# Nanobody substitutions against a bacterial PqqD family protein

The nanobody covered a surface of a bacterial PqqD family protein formed by a short strand, neighbouring helices and loops, with hydrophobic side chains lying among charged ones.

Target sequence: MMKQDKYNFVLYIPEITHKQYRLNDEGKVILDLGLNPMKKLMGKLVNRQPISDIELDELSSSAWLNINGERSILDLARIQSEKTGDDIDESVRRIVQFIRYISKRGWIKFKGYKKN

Starting nanobody sequence: DVQLVESGGGLVNPGGSLRLSCAASGRTSSFFFSGWFRQAPGKEREFVVAIDFDGFTIDAVSLEGRFTISRDNAKNTVYLQINSLRPEDTAVYYCASAEYRKIALDLWRSPYAYWGQGTLVTVSS

Modelled complex:
């Protein structure tokens, strides 16, 4: 049974599992999705152009690069808040949204949570 | 020649549910995100939910999971299921699509190039 505790989620510690990434000339993260024959076939079946990489914008690149297996989601939000000048609640909302998305994609895992 | 046409809006009671549809036509094969936005009177347009090209979803944290996106690729149609409707959900709901292979930390700032004309959802107070 999976617990859905929104308050405690920001204490979780993400770790990058998708190692196929690089930085472009602007310092932004480019994720290599690794097109395989199955993805190419599925794209053709639905008449969609295959997508082989994804660029993260400046703020999402910063979030990605600061995922080090020791920082919690809240730590990442604090870094974003300092970088943008936004209040912490706004930064938490943005980081949680991003983390949920990249977790669904299988690009990160959670190794635990920070104890207070 | 890309066109997005929303349908399914209307008047509903609080606590009710509604399903909106967004039919796409034209060259839709390059869409990276398809999503729903809404704009209440006198307020800024806000992100609701999106689905990426692989079927993974992103939702606005503040909306508490009451909004579910789905897609039927055979019909080239994206749906928005709205549950537990509240008066503050009253808004014009817009379907939008993005071609660009970019992820922004704040997904309402993704470069959505194609927009529908909107469908009005009114929740009685």
């Amino acid at each position: 049974m999976m617990k859905q505790d929104k308050y405690n989620f920001v204490l979780y510690i993400p770790e990058i599992t998708h190692k196929q990434y690089r930085l472009n000339d602007e310092g932004k993260v480019i994720l290599d999705l690794g097109l395989n024959p199955m993805k190419k076939l599925m794209g053709k079946l639905v008449n969609r152009q295959p997508i082989s990489d994804i660029e993260l914008d400046e703020l999402s690149s910063s979030a990605w690069l600061n995922i080090n297996g020791e920082r919690s989601i809240l730590d990442l939000a604090r870094i974003q808040s300092e970088k943008t000048g936004d209040d912490i609640d706004e930064s938490v909302r943005r980081i949680v949204q991003f983390i949920r998305y990249i977790s669904k994609r299988g690009w990160i895992k959670f190794k635990g949570y920070k104890k207070n | 020649d890309v066109q997005l046409v929303e349908s399914g809006g209307g008047l509903v009671n609080p606590g009710g549910s509604l399903r909106l549809s967004c039919a796409a036509s034209g060259r839709t094969s390059s869409f990276f995100f398809s999503g729903w936005f809404r704009q209440a009177p006198g307020k800024e347009r806000e992100f609701v939910v999106a689905i990426d090209f692989d079927g993974f979803t992103i939702d606005a944290v503040s909306l508490e999971g009451r909004f579910t996106i789905s897609r039927d690729n055979a019909k080239n149609t994206v749906y928005l299921q709205i549950n537990s409707l509240r008066p503050e959900d009253t808004a014009v709901y817009y379907c939008a699509s993005a071609e660009y292979r970019k992820i922004a930390l704040d997904l309402w700032r993704s470069p959505y190039a194609y927009w529908g004309q909107g469908t009005l959802v009114t929740v009685s107070s």

Structures and binding effects alike came from a structure prediction model, so they are plausible estimates rather than measurements. Numbering runs sequentially along each chain, without an antibody scheme. Each trial was compared with the parent sequence, the best design up to that point.

## Trial 1

Computed binding stayed about level with p.Phe31Glu in CDR1 and p.Phe53Leu in CDR2. Binder position 31 lost its backbone hydrogen bond to target Arg48, while the smaller leucine kept target Ile51 but no longer reached Leu33. These contacts appeared dispensable, and the parent sequence was retained.

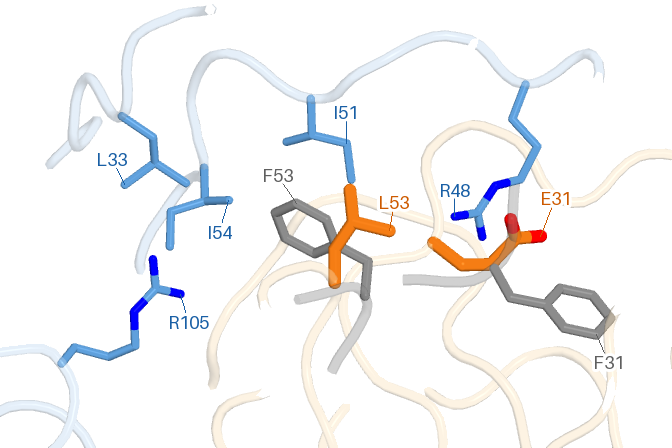
The p.Phe53Leu and p.Phe31Glu substitutions (old side chains gray, new ones orange) with target Leu33, Arg48 and Ile51 (blue). Dashes in these pictures mark polar contacts in a single prediction; the text follows the consensus of the predictions, so the two can differ.

## Trial 2

Together, p.Asp52Trp in CDR2 and p.Ile103Trp in CDR3 were predicted to diminish binding. Binder Asp52 had hydrogen-bonded to target Tyr101 and formed a salt bridge with Arg105; tryptophan merely grazed that arginine. Binder Trp103 kept the backbone bonds to target Glu55 and Asp57 but lost Phe98 and Ser60. Either bulky ring could have been responsible, and neither was kept.

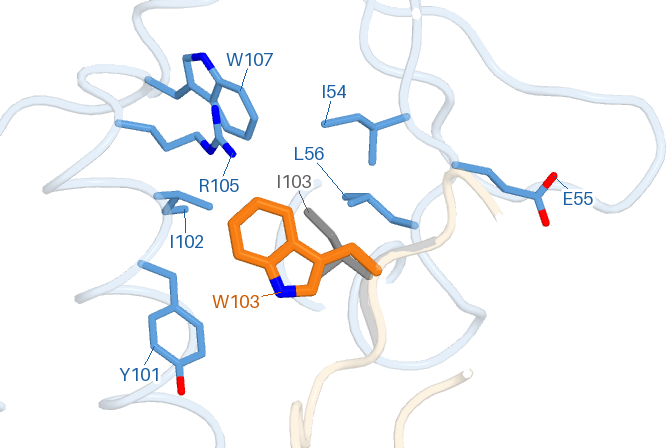
The p.Ile103Trp substitution with target Ile54, Leu56, Tyr101 and Trp107.

## Trial 3

With p.Lys102Ile in CDR3, computed binding went up. Lysine had rested against target Glu55, whereas isoleucine touched both Glu55 and Asp57. Despite these acidic neighbours, a positive charge was apparently unnecessary. A β-branched residue may have favored the extended backbone that paired with the target strand. The substitution entered the parent sequence.

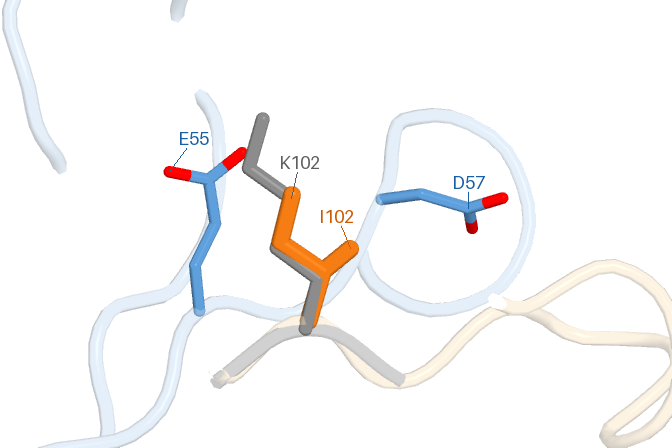
The p.Lys102Ile substitution with target Glu55 and Asp57.

## Trial 4

Computed binding went down with p.Phe56Trp in CDR2 and p.Leu105Glu in CDR3. Tryptophan preserved the contacts with target Lys104 and Arg105. Glutamate gained a hydrogen bond to target Gln80 and a salt bridge to Arg94, but binder Asp106 lost its own bridge to that arginine. Placing a charge against target Leu59 and Phe98 may also have been costly. Both substitutions were dropped.

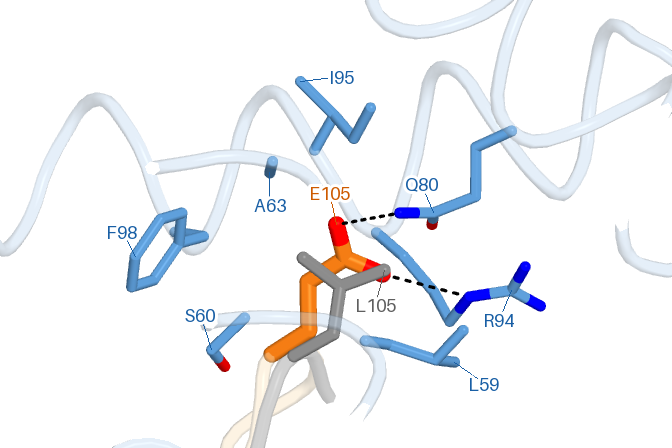
The p.Leu105Glu substitution with target Leu59, Gln80, Arg94 and Phe98.

## Trial 5

The p.Leu105Ile substitution left computed binding essentially unchanged and was not adopted. Like leucine, isoleucine lay against target Leu59, Ser60, Arg94 and Phe98, although it missed Gln80. Hydrophobic character seemed to matter more here than exact branching.

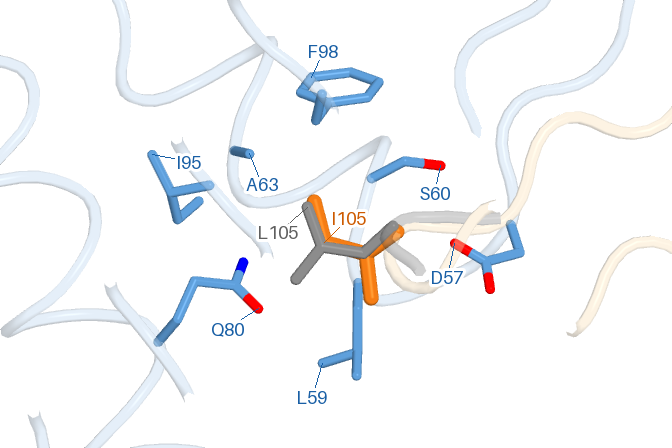
The p.Leu105Ile substitution with target Leu59, Ser60, Gln80 and Phe98.

## Trial 6

Pairing p.Phe33Met in CDR1 with p.Ile103Asn was predicted to diminish binding. Methionine still met target Tyr101. Binder Ile103 had nestled among target Ile54, Leu56, Phe98, Tyr101 and Trp107, but asparagine touched only Asp57, the position's backbone hydrogen bonds disappeared, and the nanobody shifted. A polar amide probably suited this hydrophobic pocket poorly. The parent sequence stood.

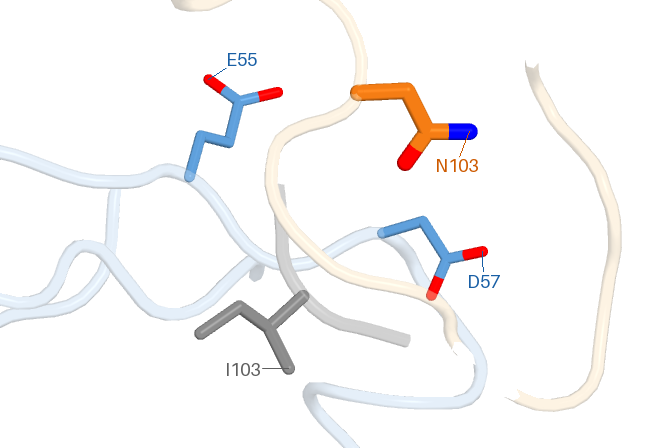
The p.Ile103Asn substitution with target Glu55 and Asp57, the old binder superimposed on the new pose.

## Trial 7

With p.Ile58Tyr in CDR2 and p.Asp106Leu in CDR3, computed binding went down sharply. Tyrosine maintained contact with target Tyr101, and leucine stayed against target Arg94 but could not replace aspartate's salt bridge. Binder Ile103 also lost target Phe98. The missing charge, the added bulk or both may have unsettled the interface, and the pair was discarded.

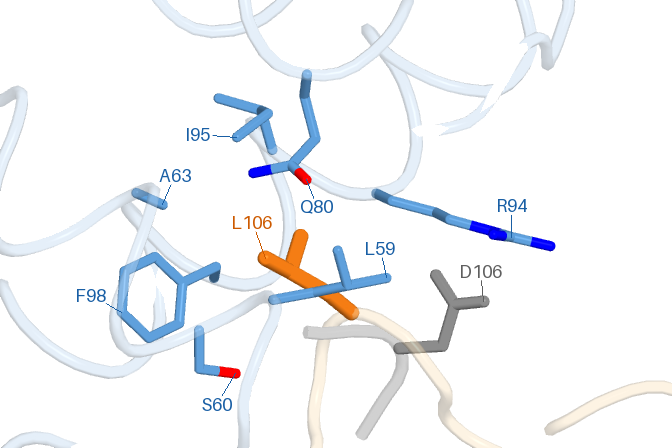
The p.Asp106Leu substitution with target Leu59, Arg94 and Phe98.

## Trial 8

On its own, p.Ala104Gly in CDR3 was predicted to diminish binding. Both residues only brushed the target around Asp57 and Ser60, so direct contacts explained little. Glycine may have loosened the loop, and binder Asp106 now sat near the similarly charged target Glu90. Alanine remained in the parent sequence.

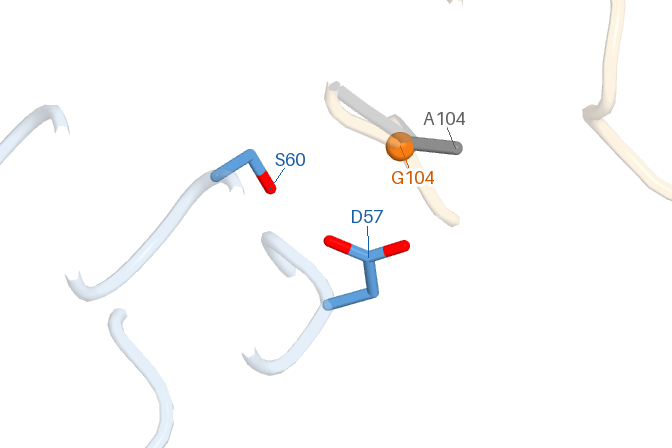
The p.Ala104Gly substitution with target Asp57 and Ser60.

## Trial 9

The CDR3 substitutions p.Ala104Pro and p.Arg109Thr were predicted to boost binding. Proline made only glancing contacts, like alanine, but may have stiffened the loop, consistent with the glycine result. Threonine made no lasting contact, yet removed a positive charge near target Arg94. Elsewhere, binder Asp59 and Val61 engaged target Arg100. Both substitutions were carried forward, their separate contributions unresolved.

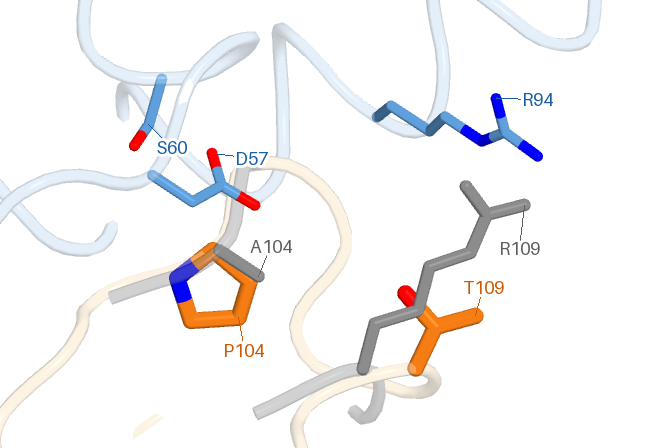
The p.Ala104Pro and p.Arg109Thr substitutions with target Asp57, Ser60 and Arg94.

## Trial 10

After p.Ile103Lys, computed binding went down. Lysine held none of isoleucine's pocket contacts or backbone bonds, and neighbouring binder Arg101 and Ile102 let go of target Glu55. The cost of burying a charge probably drew this stretch away from the target strand. Isoleucine was retained.

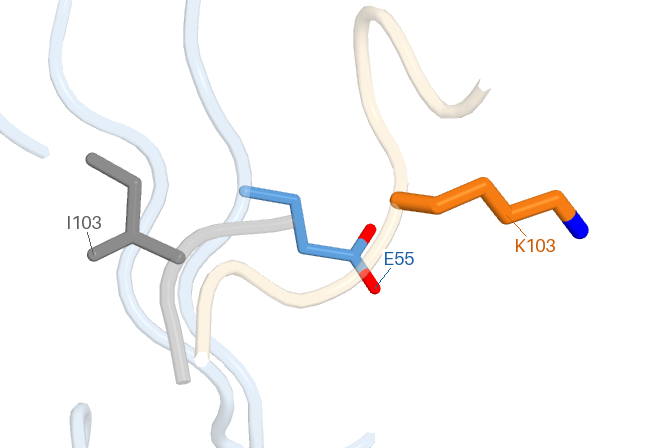
The p.Ile103Lys substitution with target Glu55, the old binder superimposed on the new pose.

## Trial 11

Two reversions, p.Ile102Lys and p.Pro104Ala, sent computed binding down. Lysine formed a salt bridge with target Glu55 but also approached the positive target Lys28, while alanine lost proline's faint contact with target Phe98. The result agreed with trial 3 without isolating proline's contribution. Neither reversion was kept.

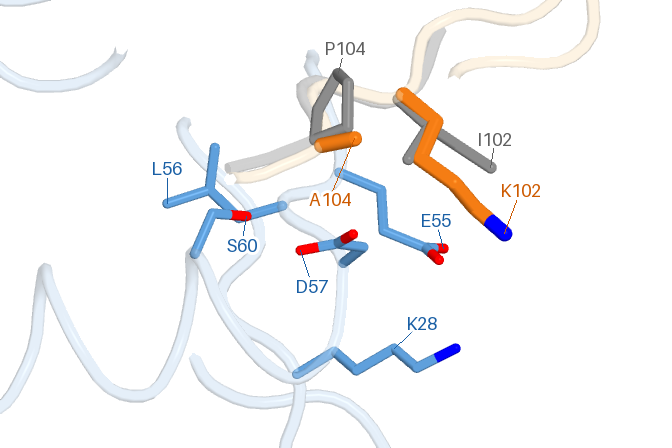
The p.Ile102Lys and p.Pro104Ala substitutions with target Lys28, Glu55, Asp57 and Ser60.

## Trial 12

Computed binding went up with p.Ile58Val in CDR2 and p.Trp108Gly in CDR3. Valine kept target Tyr101 and traded Arg100 for Gln97. Glycine gave up tryptophan's packing against target Arg93 and Gln97, while binder Leu107 gained a backbone hydrogen bond to that glutamine and contact with target Tyr101. The smaller residues may have let the binder settle against the helix, even though its other Arg100 contacts vanished too. Both joined the parent sequence.

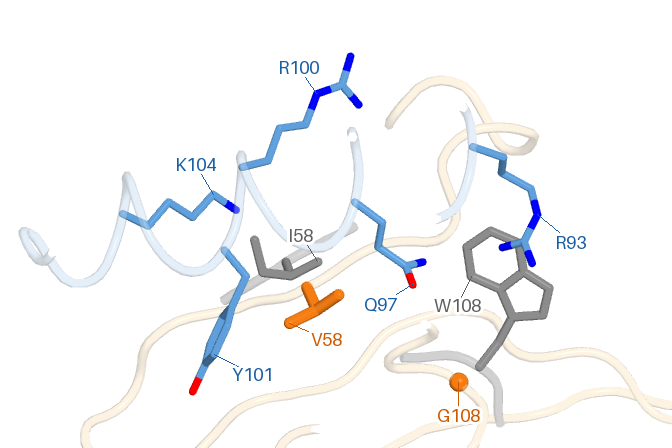
The p.Ile58Val and p.Trp108Gly substitutions with target Arg93, Gln97, Arg100 and Tyr101.

## Trial 13

No clear change in computed binding followed p.Phe56Thr. Threonine preserved phenylalanine's contacts with target Lys104 and Arg105, hydrogen-bonded to the latter and touched Tyr101. These gains may have offset the loss of the ring. The parent sequence kept phenylalanine.

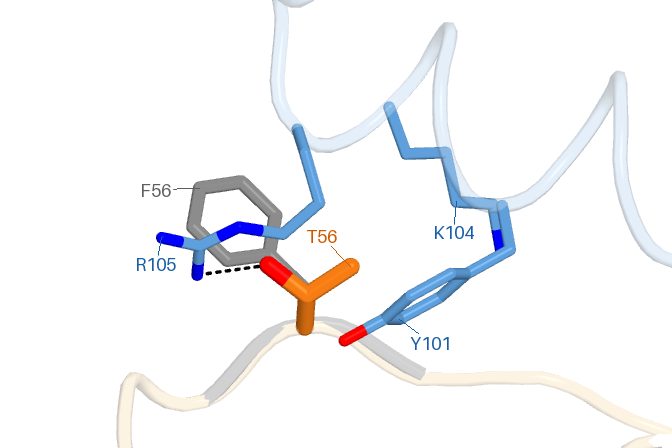
The p.Phe56Thr substitution with target Tyr101, Lys104 and Arg105.

## Trial 14

Combining p.Ser29Phe in CDR1 with p.Ile103Phe was predicted to diminish binding greatly. Binder position 29 lost only a marginal contact with target Arg48. Binder Phe103 reached target Leu56, Phe98 and Tyr101 but lost Ile54, Trp107 and the backbone bonds, and the nanobody moved. The pocket seemed to select for shape as well as hydrophobicity, though the substitutions were not tested separately. Both were dropped.

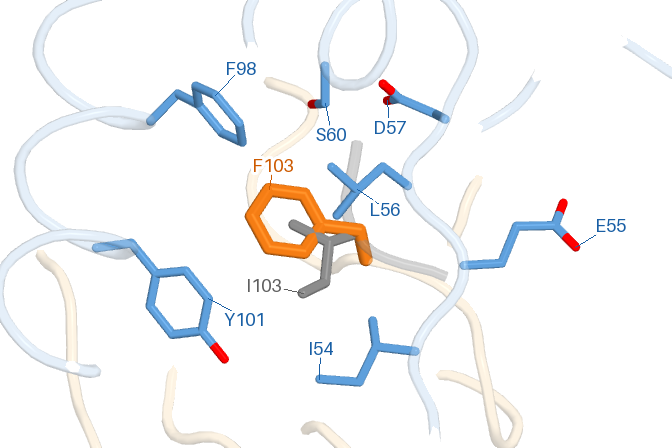
The p.Ile103Phe substitution with target Ile54, Leu56, Phe98 and Tyr101.

## Trial 15

With p.Phe32Leu in CDR1 and p.Phe56Met, computed binding went down. Leucine still touched target Ile54, whereas methionine kept target Arg105 but lost Lys104. Since threonine had been tolerated at binder position 56, the missing lysine contact or poorer packing by leucine seemed likelier causes than a need for a ring at 56. The parent sequence was unchanged.

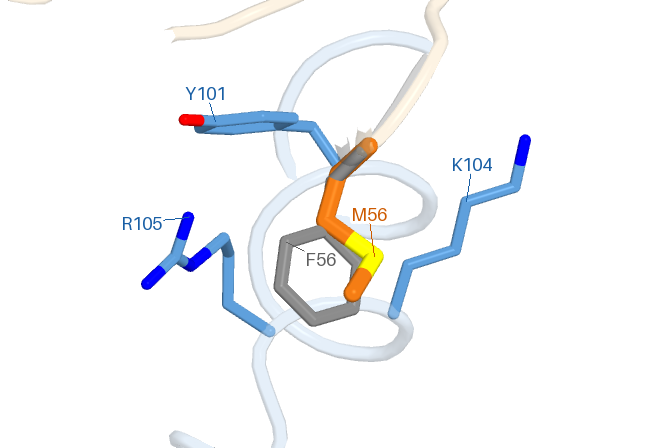
The p.Phe56Met substitution with target Tyr101, Lys104 and Arg105.

## Trial 16

Computed binding went down steeply with p.Asp54Trp in CDR2 and p.Arg101His in CDR3. Tryptophan gained target Leu33, Ile51 and Ile54 but forfeited the salt bridge to Arg105. Histidine lost arginine's bridge to target Asp53 and its backbone bond to Glu55, and the binder changed position. New hydrophobic contacts apparently could not replace these polar pairings. Neither substitution was adopted.

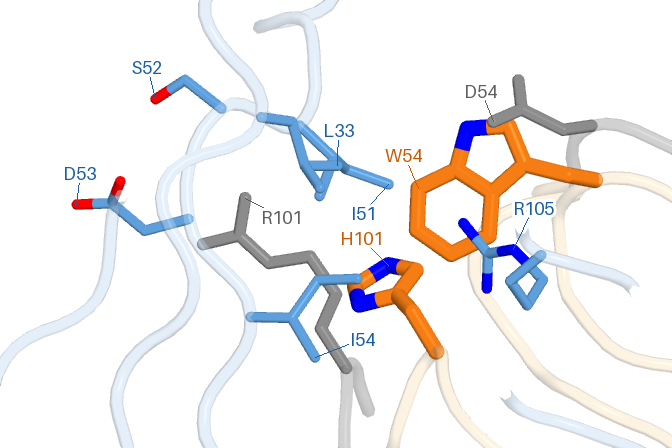
The p.Arg101His and p.Asp54Trp substitutions with target Leu33, Ile51, Asp53 and Arg105.

## Final design and target preferences

The best design came from trial 12 and carried p.Ile58Val, p.Lys102Ile, p.Ala104Pro, p.Trp108Gly and p.Arg109Thr. Its computed binding was far above that of the starting nanobody, and its interface was predicted with confidence.

Final sequence: DVQLVESGGGLVNPGGSLRLSCAASGRTSSFFFSGWFRQAPGKEREFVVAIDFDGFTVDAVSLEGRFTISRDNAKNTVYLQINSLRPEDTAVYYCASAEYRIIPLDLGTSPYAYWGQGTLVTVSS

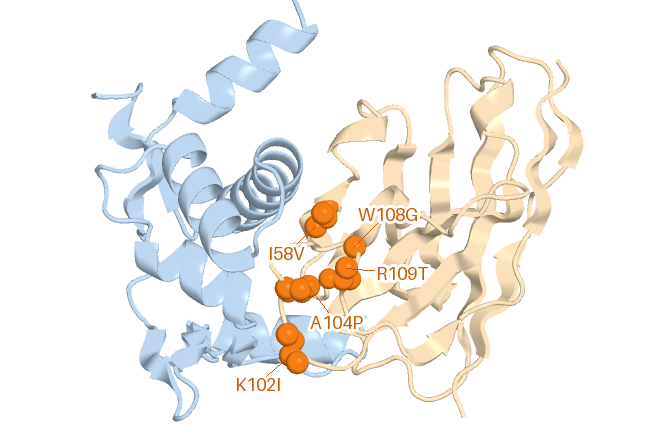
The final complex, with the target pale blue, the binder pale orange and side chains differing from the start as orange spheres.

The predictions favored a CDR3 whose backbone paired with the target strand. Binder Arg101 bridged to target Asp53, isoleucine was preferred over lysine at binder position 102, and binder Ile103 filled the hydrophobic pocket. Further along the loop, the favored pattern was leucine or isoleucine at 105, aspartate at 106 beside target Arg93 and Arg94, and leucine at 107 against target Gln97 and Tyr101. Binder Pro104 with Thr109, and Val58 with Gly108, were favored as pairs.

Outside CDR3, the best model kept binder Phe32 and Phe33 against target Ile54 and Tyr101, respectively, and acidic binder Asp52 and Asp54 around target Arg105. Binder positions 31, 53 and 56 allowed some variation. The predictions argued against polar, charged or aromatic replacements for binder Ile103, glycine at 104, a charge at 105, and trading the salt bridges of binder positions 52, 54, 101 and 106 for uncharged bulk, although much of that evidence came from paired substitutions.